Side-chain variants of a minibinder against thioredoxin

The target was a thioredoxin from Eubacteriales: MVKKINSSEFEQVKNNKAIIVDFSAEWCGPCKMLAPVMEQLSDEITDVEFYNIDVDENPDLAREYRIMNIPAVIAIKGGQVAGQQIGLVSKDDMKGFIDGVF

The starting design was an 82-residue minibinder: GIPSLDARRLWREFSREYEFTLNQIAYAFRANPNDEELRRAAKEKLFEVFKKFVKEKADYSDEEIRKAFDKLWDEWLRRELN

In silico complex, binder last:
């Protein structure tokens, strides 16, 4: 399951062992296309926590992680950014990215 | 209504905080110039966050904030899509 979180909730999880954060917006067409891909992967990859952050509701986080385009998927390993996947990609490509950073 | 100088100050402060949001919206509009649903959805989401921003700083009614926002949004949109 992909859990939608805000800045306060992110502070509670950002240092966890393995997290994937999907930065998105409600009006973003490619973001809406990626959401079901992320949900499917969250059910398949159970040792990684999956989160969604709305950039309109959390501009400080978008700035902190220097999000330049959405959707942006950031992999964080023990509090350190381990990689990023920018833009809409296939489930196979996204899985490859996640498997490659964890 | 919201005095014009105060509305423009609030918009300037909002725009600084939400610079990424506005840039992404402008990019999406340029990439999809005929998508009126995108334009409506982005405008309404931005109004939601603008209203919250204003209410944290001032005691204006929803109607006052909507009126100021619609005007400032139209001005911003014209500048960005020129």
């Amino acid at each position: 399951m992909v859990k939608k979180i805000n800045s306060s909730e992110f502070e509670q999880v950002k240092n966890n062992k393995a997290i994937i954060v999907d930065f998105s917006a409600e009006w973003c067409g490619p973001c809406k296309m990626l959401a079901p891909v992320m949900e499917q992967l969250s059910d398949e990859i159970t040792d990684v926590e999956f989160y969604n952050i709305d950039v309109d509701e959390n501009p400080d986080l978008a700035r902190e992680y220097r999000i330049m385009n959405i959707p942006a998927v950031i992999a964080i390993k023990g509090g350190q950014v381990a990689g990023q996947q920018i833009g809409l990609v296939s489930k196979d490509d996204m899985k490859g990215f996640i498997d490659g950073v964890f | 209504g919201i005095p014009s100088l105060d509305a423009r100050r609030l918009w300037r402060e909002f725009s600084r905080e939400y610079e990424f949001t506005l840039n992404q919206i402008a990019y999406a509009f340029r990439a999809n110039p005929n998508d009126e649903e995108l334009r409506r959805a982005a405008k309404e989401k931005l109004f939601e966050v603008f209203k919250k921003f204003v209410k944290e700083k001032a005691d204006y009614s929803d109607e006052e904030i909507r009126k100021a926002f619609d005007k400032l949004w139209d001005e911003w949109l014209r500048r960005e899509l020129n």

The site consisted mostly of target loops, comprising E26 and W27, D54 to E57, and R66 to I70, with P59, A62 and R63 contributed by a helix. The binder laid its first helix across this surface, while its second helix met target W27 and the nearby acidic residues. All structures and effects on binding described here were computed predictions, not measurements. Each variant was compared with the parent sequence, meaning the best design up to that point.

F20W was predicted to be unfavorable for binding. Binder F20, in the first helix, lay against target V55, A62, I67, M68 and I70. With tryptophan there, the binder could not be placed reliably, suggesting that the larger ring fitted this hydrophobic patch poorly.

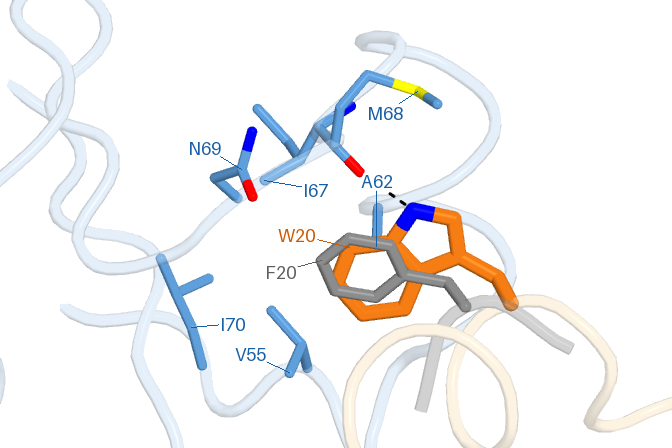
F20W near target V55, A62 and I67 to I70, with the old side chain gray, the new one orange and target residues blue. Only one of the repeated predictions is pictured each time, with dashes for its possible hydrogen bonds; some don't hold up in repeat predictions, and the text doesn't count them.

Swapping in Q24L gave a much stronger predicted binder. Glutamine, on the first helix, had touched target W27 and hydrogen-bonded to the backbone of target M68. Leucine instead nestled among target V55, I67, M68, N69 and I70, and burying it there probably outweighed the lost bond. Its neighbors adjusted: binder F20 traded target V55 and I67 for R63 and R66, binder T21 gained a hydrogen bond to the target V55 backbone, and binder E17 no longer sat near the like charge of target D60. This variant became the parent sequence.

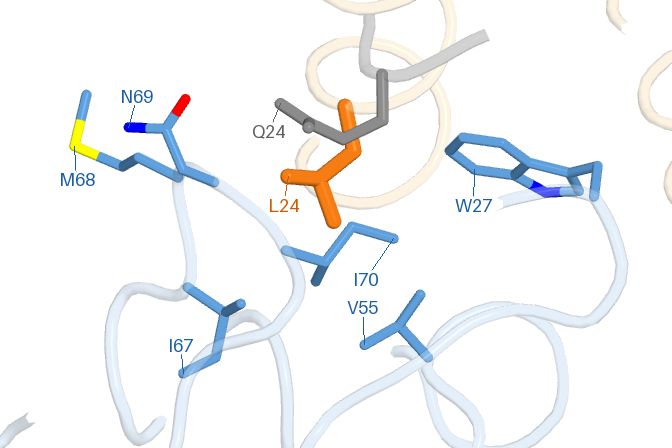
Q24L with target W27, V55 and I67 to I70.

For T21W, predicted binding worsened greatly. Threonine had rested against target D56 while bonding to the target V55 backbone. Tryptophan lacks that hydroxyl and probably needed more room than was available; no dependable model of the complex emerged.

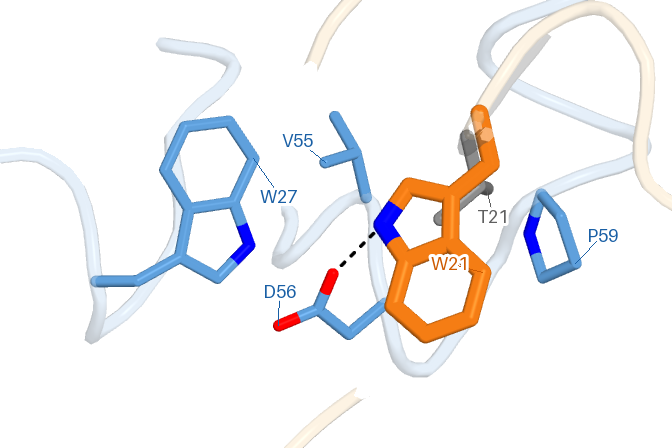
T21W with target W27, V55, D56 and P59.

K45N was predicted to be highly unfavorable for binding. From the second helix, lysine had stretched along target E26, W27, D56 and E57, forming salt bridges with the glutamates. Short, neutral asparagine offers neither the reach nor the charge, which may explain why the binder's position became uncertain.

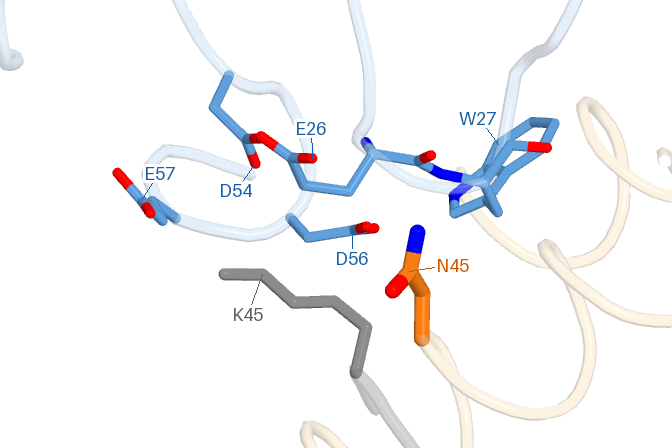
K45N with target E26, W27, D54, D56 and E57.

With L38F swapped in, the design was expected to bind much more weakly. This second-helix leucine had leaned on target W27, and the variant had no trustworthy bound arrangement. A rigid aromatic ring presumably could not fit against the tryptophan as leucine had.

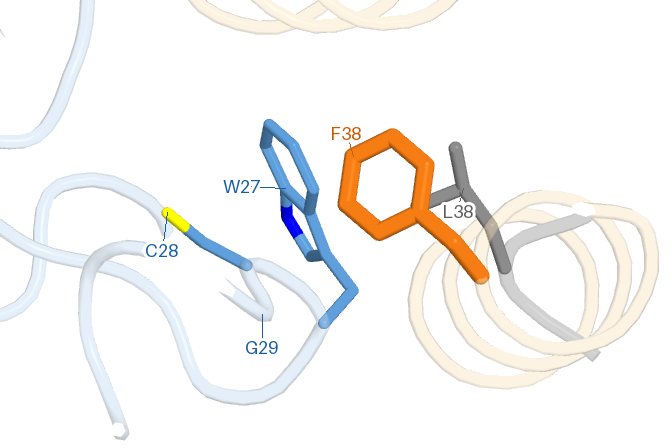
L38F with target W27, C28 and G29.

In the case of A28Y, computed binding worsened. Alanine in the first helix touched target W27; tyrosine kept that contact, reached target I70 and hydrogen-bonded to its backbone. These added contacts did not explain the decline, and alanine was retained.

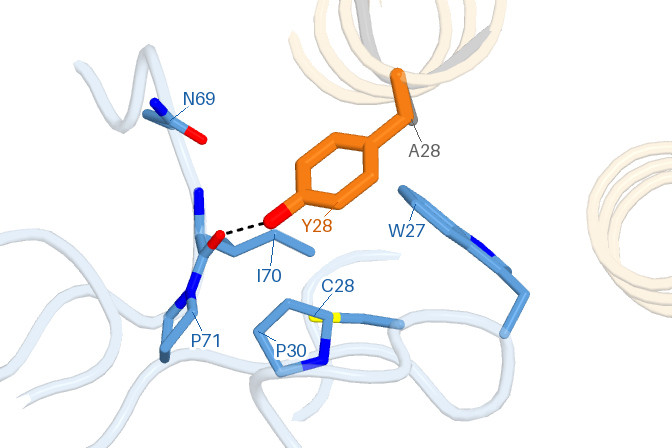
A28Y with target W27, C28, P30 and N69 to P71.

A42G was strongly unfavorable for predicted binding. The alanine methyl group had sat against target W27, and without it the complex could not be modelled with confidence. Glycine may have both left a gap and loosened the second helix, since its flexible backbone disfavors helices.

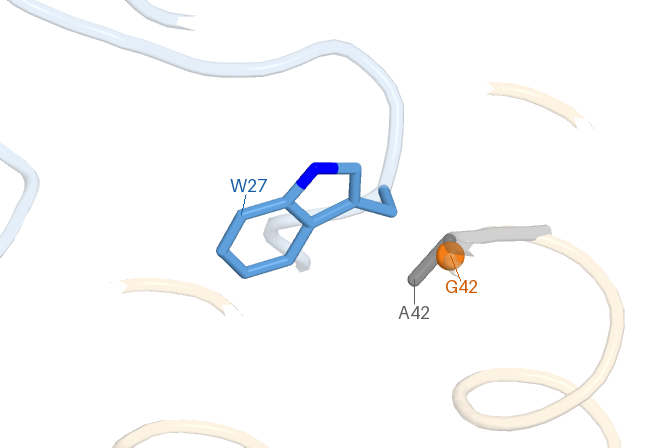
A42G, laid onto the pose of the parent sequence, beside target W27.

Introducing Y27K produced a stronger predicted binder. Binder Y27, on the first helix, had only grazed target N69, whereas lysine donated a hydrogen bond to the target M68 backbone. That bond plausibly accounted for the gain, although binder K45 lost contact with target W27. The mutation was kept, making Q24L+Y27K the parent sequence.

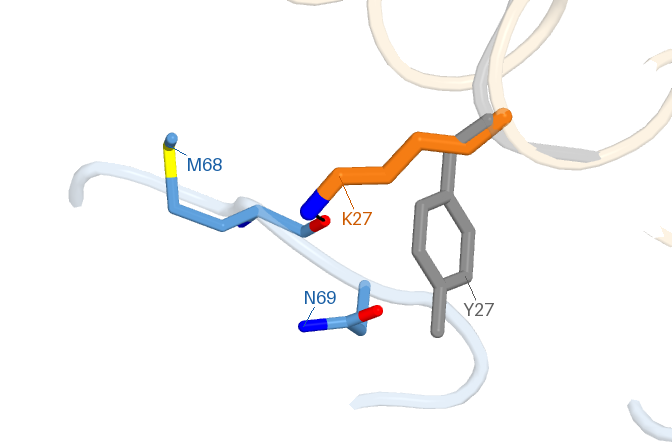
Y27K with target M68 and N69.

For L46F, modelled binding fell sharply. Both side chains at this second-helix position merely brushed target D56, and binder T21 gained a contact with target V55. The interface thus offered no clear explanation, though the ring might have disturbed the binder's own packing.

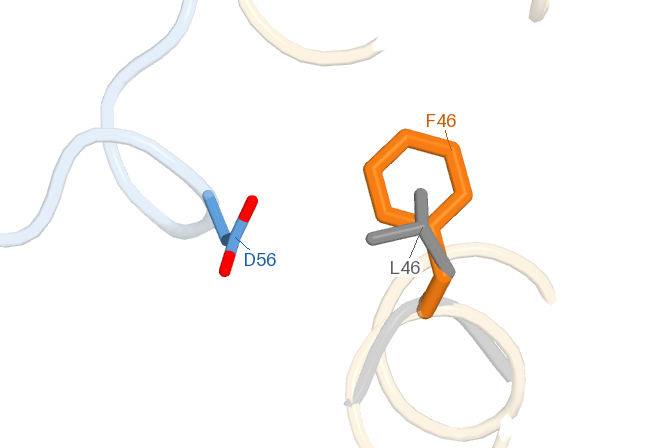
L46F beside target D56.

V49G was predicted to be very unfavorable for binding. Valine, in the second helix, had only a glancing contact with target D56, and glycine had no persistent contact at all. Binder F20 lost target M68, while binder K45 exchanged target E57 for W27. A more flexible helix could have spread the effect beyond the mutated residue.

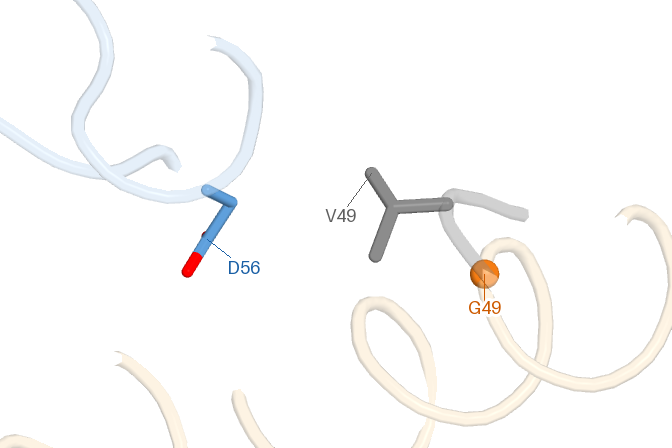
V49G beside target D56.

Swapping in V49L left a much weaker predicted binder. Leucine made fuller contact with target D56 than valine had, and nothing else changed at the interface, so the contacts did not account for so large a loss.

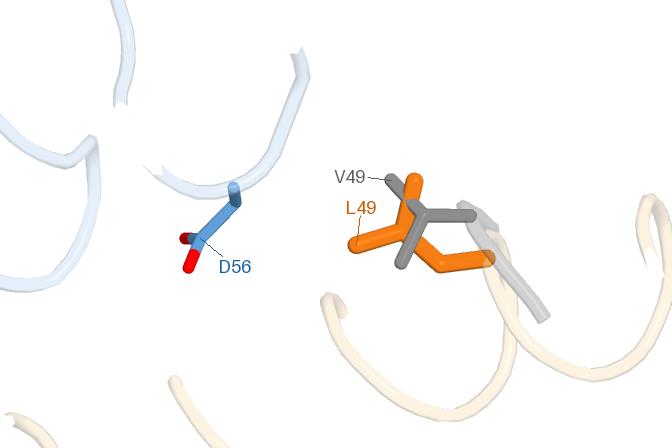
V49L beside target D56.

With T21S, predicted binding improved. Serine preserved the hydrogen bond to the target V55 backbone and formed another with target D56, which threonine had only rested against in the parent sequence. Binder E17, F20 and K45 gained contacts with target P59, I67 and W27, respectively, while binder L24 lost target I67. Removing the methyl group probably let the hydroxyl settle better in a space too tight for tryptophan. The parent sequence became Q24L+Y27K+T21S.

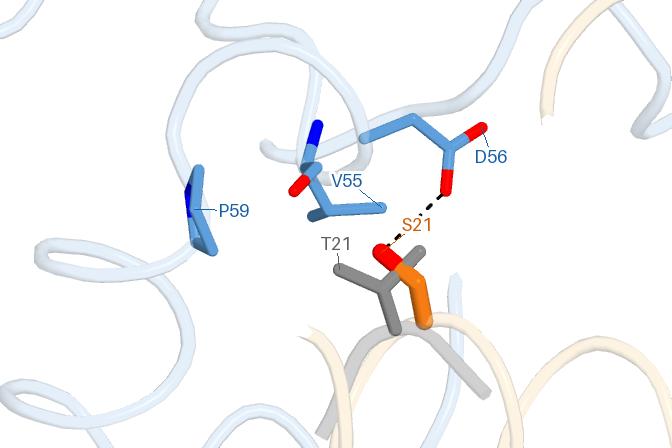
T21S with target V55, D56 and P59.

V49K was computed to be highly unfavorable for binding. Where valine had skimmed target D56, lysine reached target E57 and formed a salt bridge, and contact with target I67 passed from binder F20 back to L24. The cause of the loss was unclear, but binder K45 already paired with target E57, so another positive charge may have had little to add.

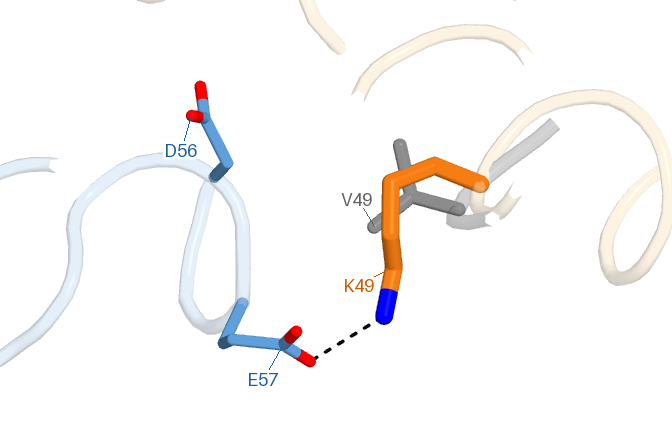
V49K with target D56 and E57.

With F20T swapped in, the design was expected to bind much like the parent sequence. Threonine kept the contacts with target A62 and I67 but gave up R63, R66 and M68, and binder R16 lost its backbone hydrogen bond to target R63. The position apparently tolerated this smaller residue, whereas the starting design had fared worse with a larger one. Phenylalanine was retained.

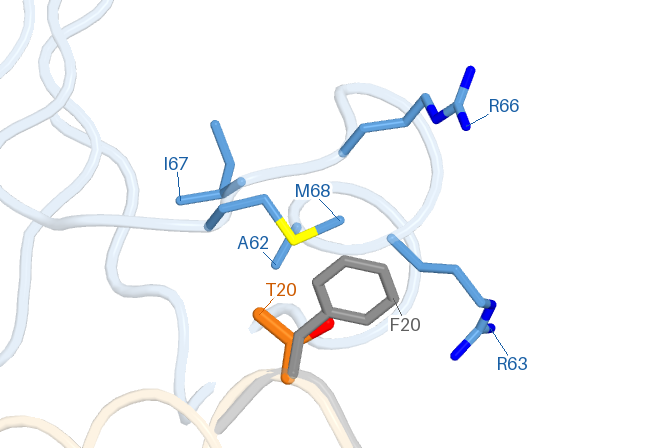
F20T with target A62, R63 and R66 to M68.

When V49L was made in the current parent sequence, predicted binding held. Leucine again lay against target D56, while binder E17 lost target P59 and binder K45 lost target W27. The two backgrounds differed only by T21S, so serine, which also met target D56, may have made leucine easier to accommodate. The mutation was not carried forward.

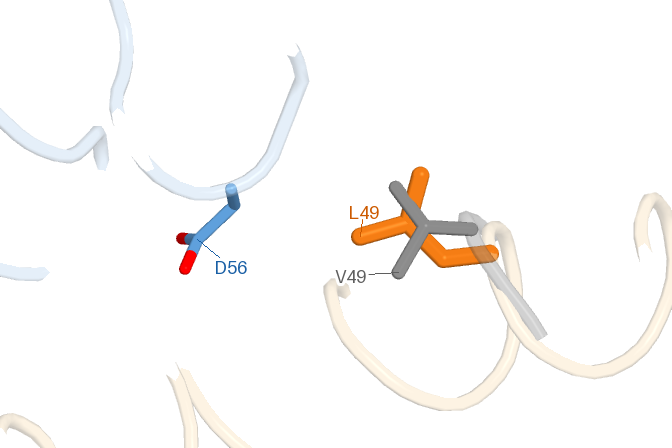
V49L next to target D56.

L77I was predicted to be neutral for binding and was not kept. Neither side chain at this third-helix position made lasting contact with the target, consistent with a conservative change away from the interface.

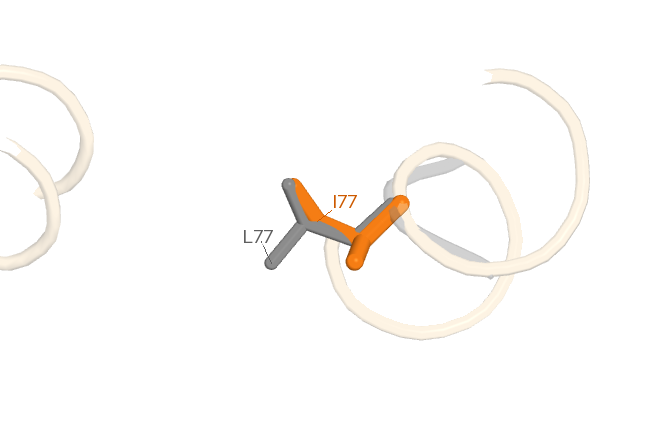
L77I, with no target residue close enough to be drawn.

Introducing E17R gave a predicted binder on a par with the parent sequence. Glutamate, in the first helix, had touched target P59 and made a backbone hydrogen bond to target R63. Arginine kept the proline contact but replaced the bond with a salt bridge to target D60, perhaps an even trade.

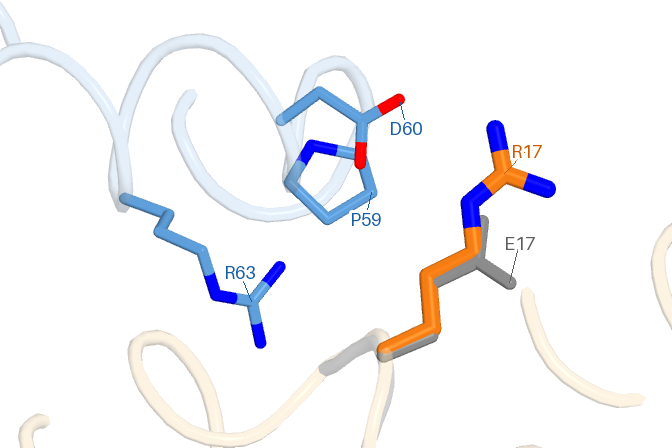
E17R with target P59, D60 and R63.

For E17D, computed binding held steady. The shorter aspartate lost the contact with target P59 but preserved the backbone hydrogen bond to target R63.

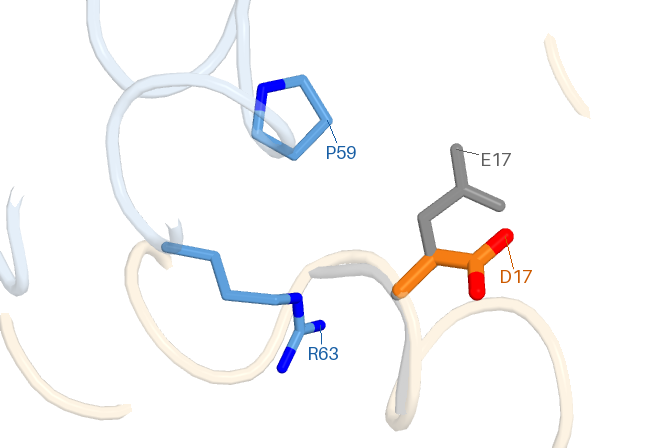
E17D with target P59 and R63.

E17V was neutral for predicted binding. Valine stayed against target P59 and lost the bond to target R63. Since acidic, basic and nonpolar residues fared alike, this side chain probably contributed little, and glutamate remained.

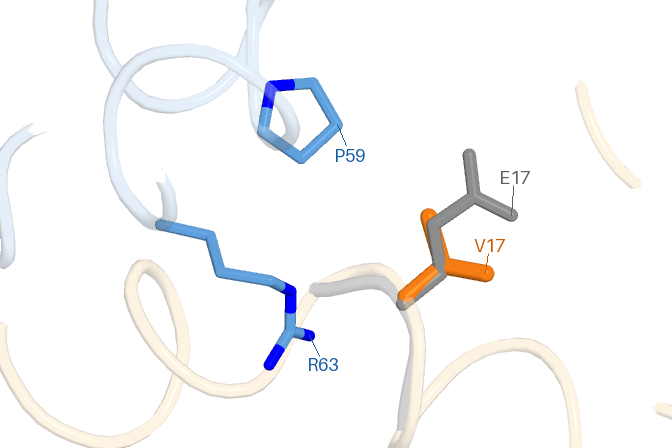
E17V with target P59 and R63.

The best design overall was T21S+Q24L+Y27K, with a confidently modelled interface and far better predicted binding than the start: GIPSLDARRLWREFSREYEFSLNLIAKAFRANPNDEELRRAAKEKLFEVFKKFVKEKADYSDEEIRKAFDKLWDEWLRRELN

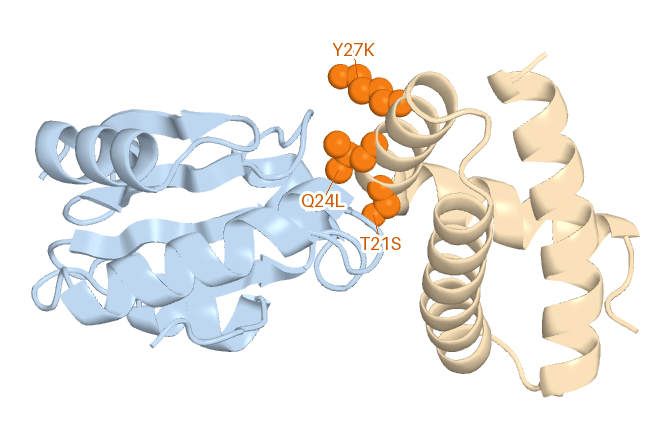
The final complex, with the target pale blue, the binder pale orange and the side chains of T21S+Q24L+Y27K as orange spheres.

Against this thioredoxin, the predictions favor a first helix with leucine at binder position 24, filling the patch around target V55, M68 and I70. They also favor a small hydroxyl-bearing residue, serine, at 21 to bond with target V55 and D56, and lysine at 27 to reach the target M68 backbone. Target W27 is best surrounded by aliphatic side chains such as binder A28, L38 and A42, while target E26 and E57 call for the long, positive side chain of binder K45. Binder position 20 accepts phenylalanine or threonine, 17 is permissive, and 49 is safest as valine, with leucine tolerated only alongside S21. The predictions argue against tryptophan at 20 or 21, the aromatic replacements tried at 28, 38 and 46, glycine at 42 or 49, asparagine at 45 and lysine at 49.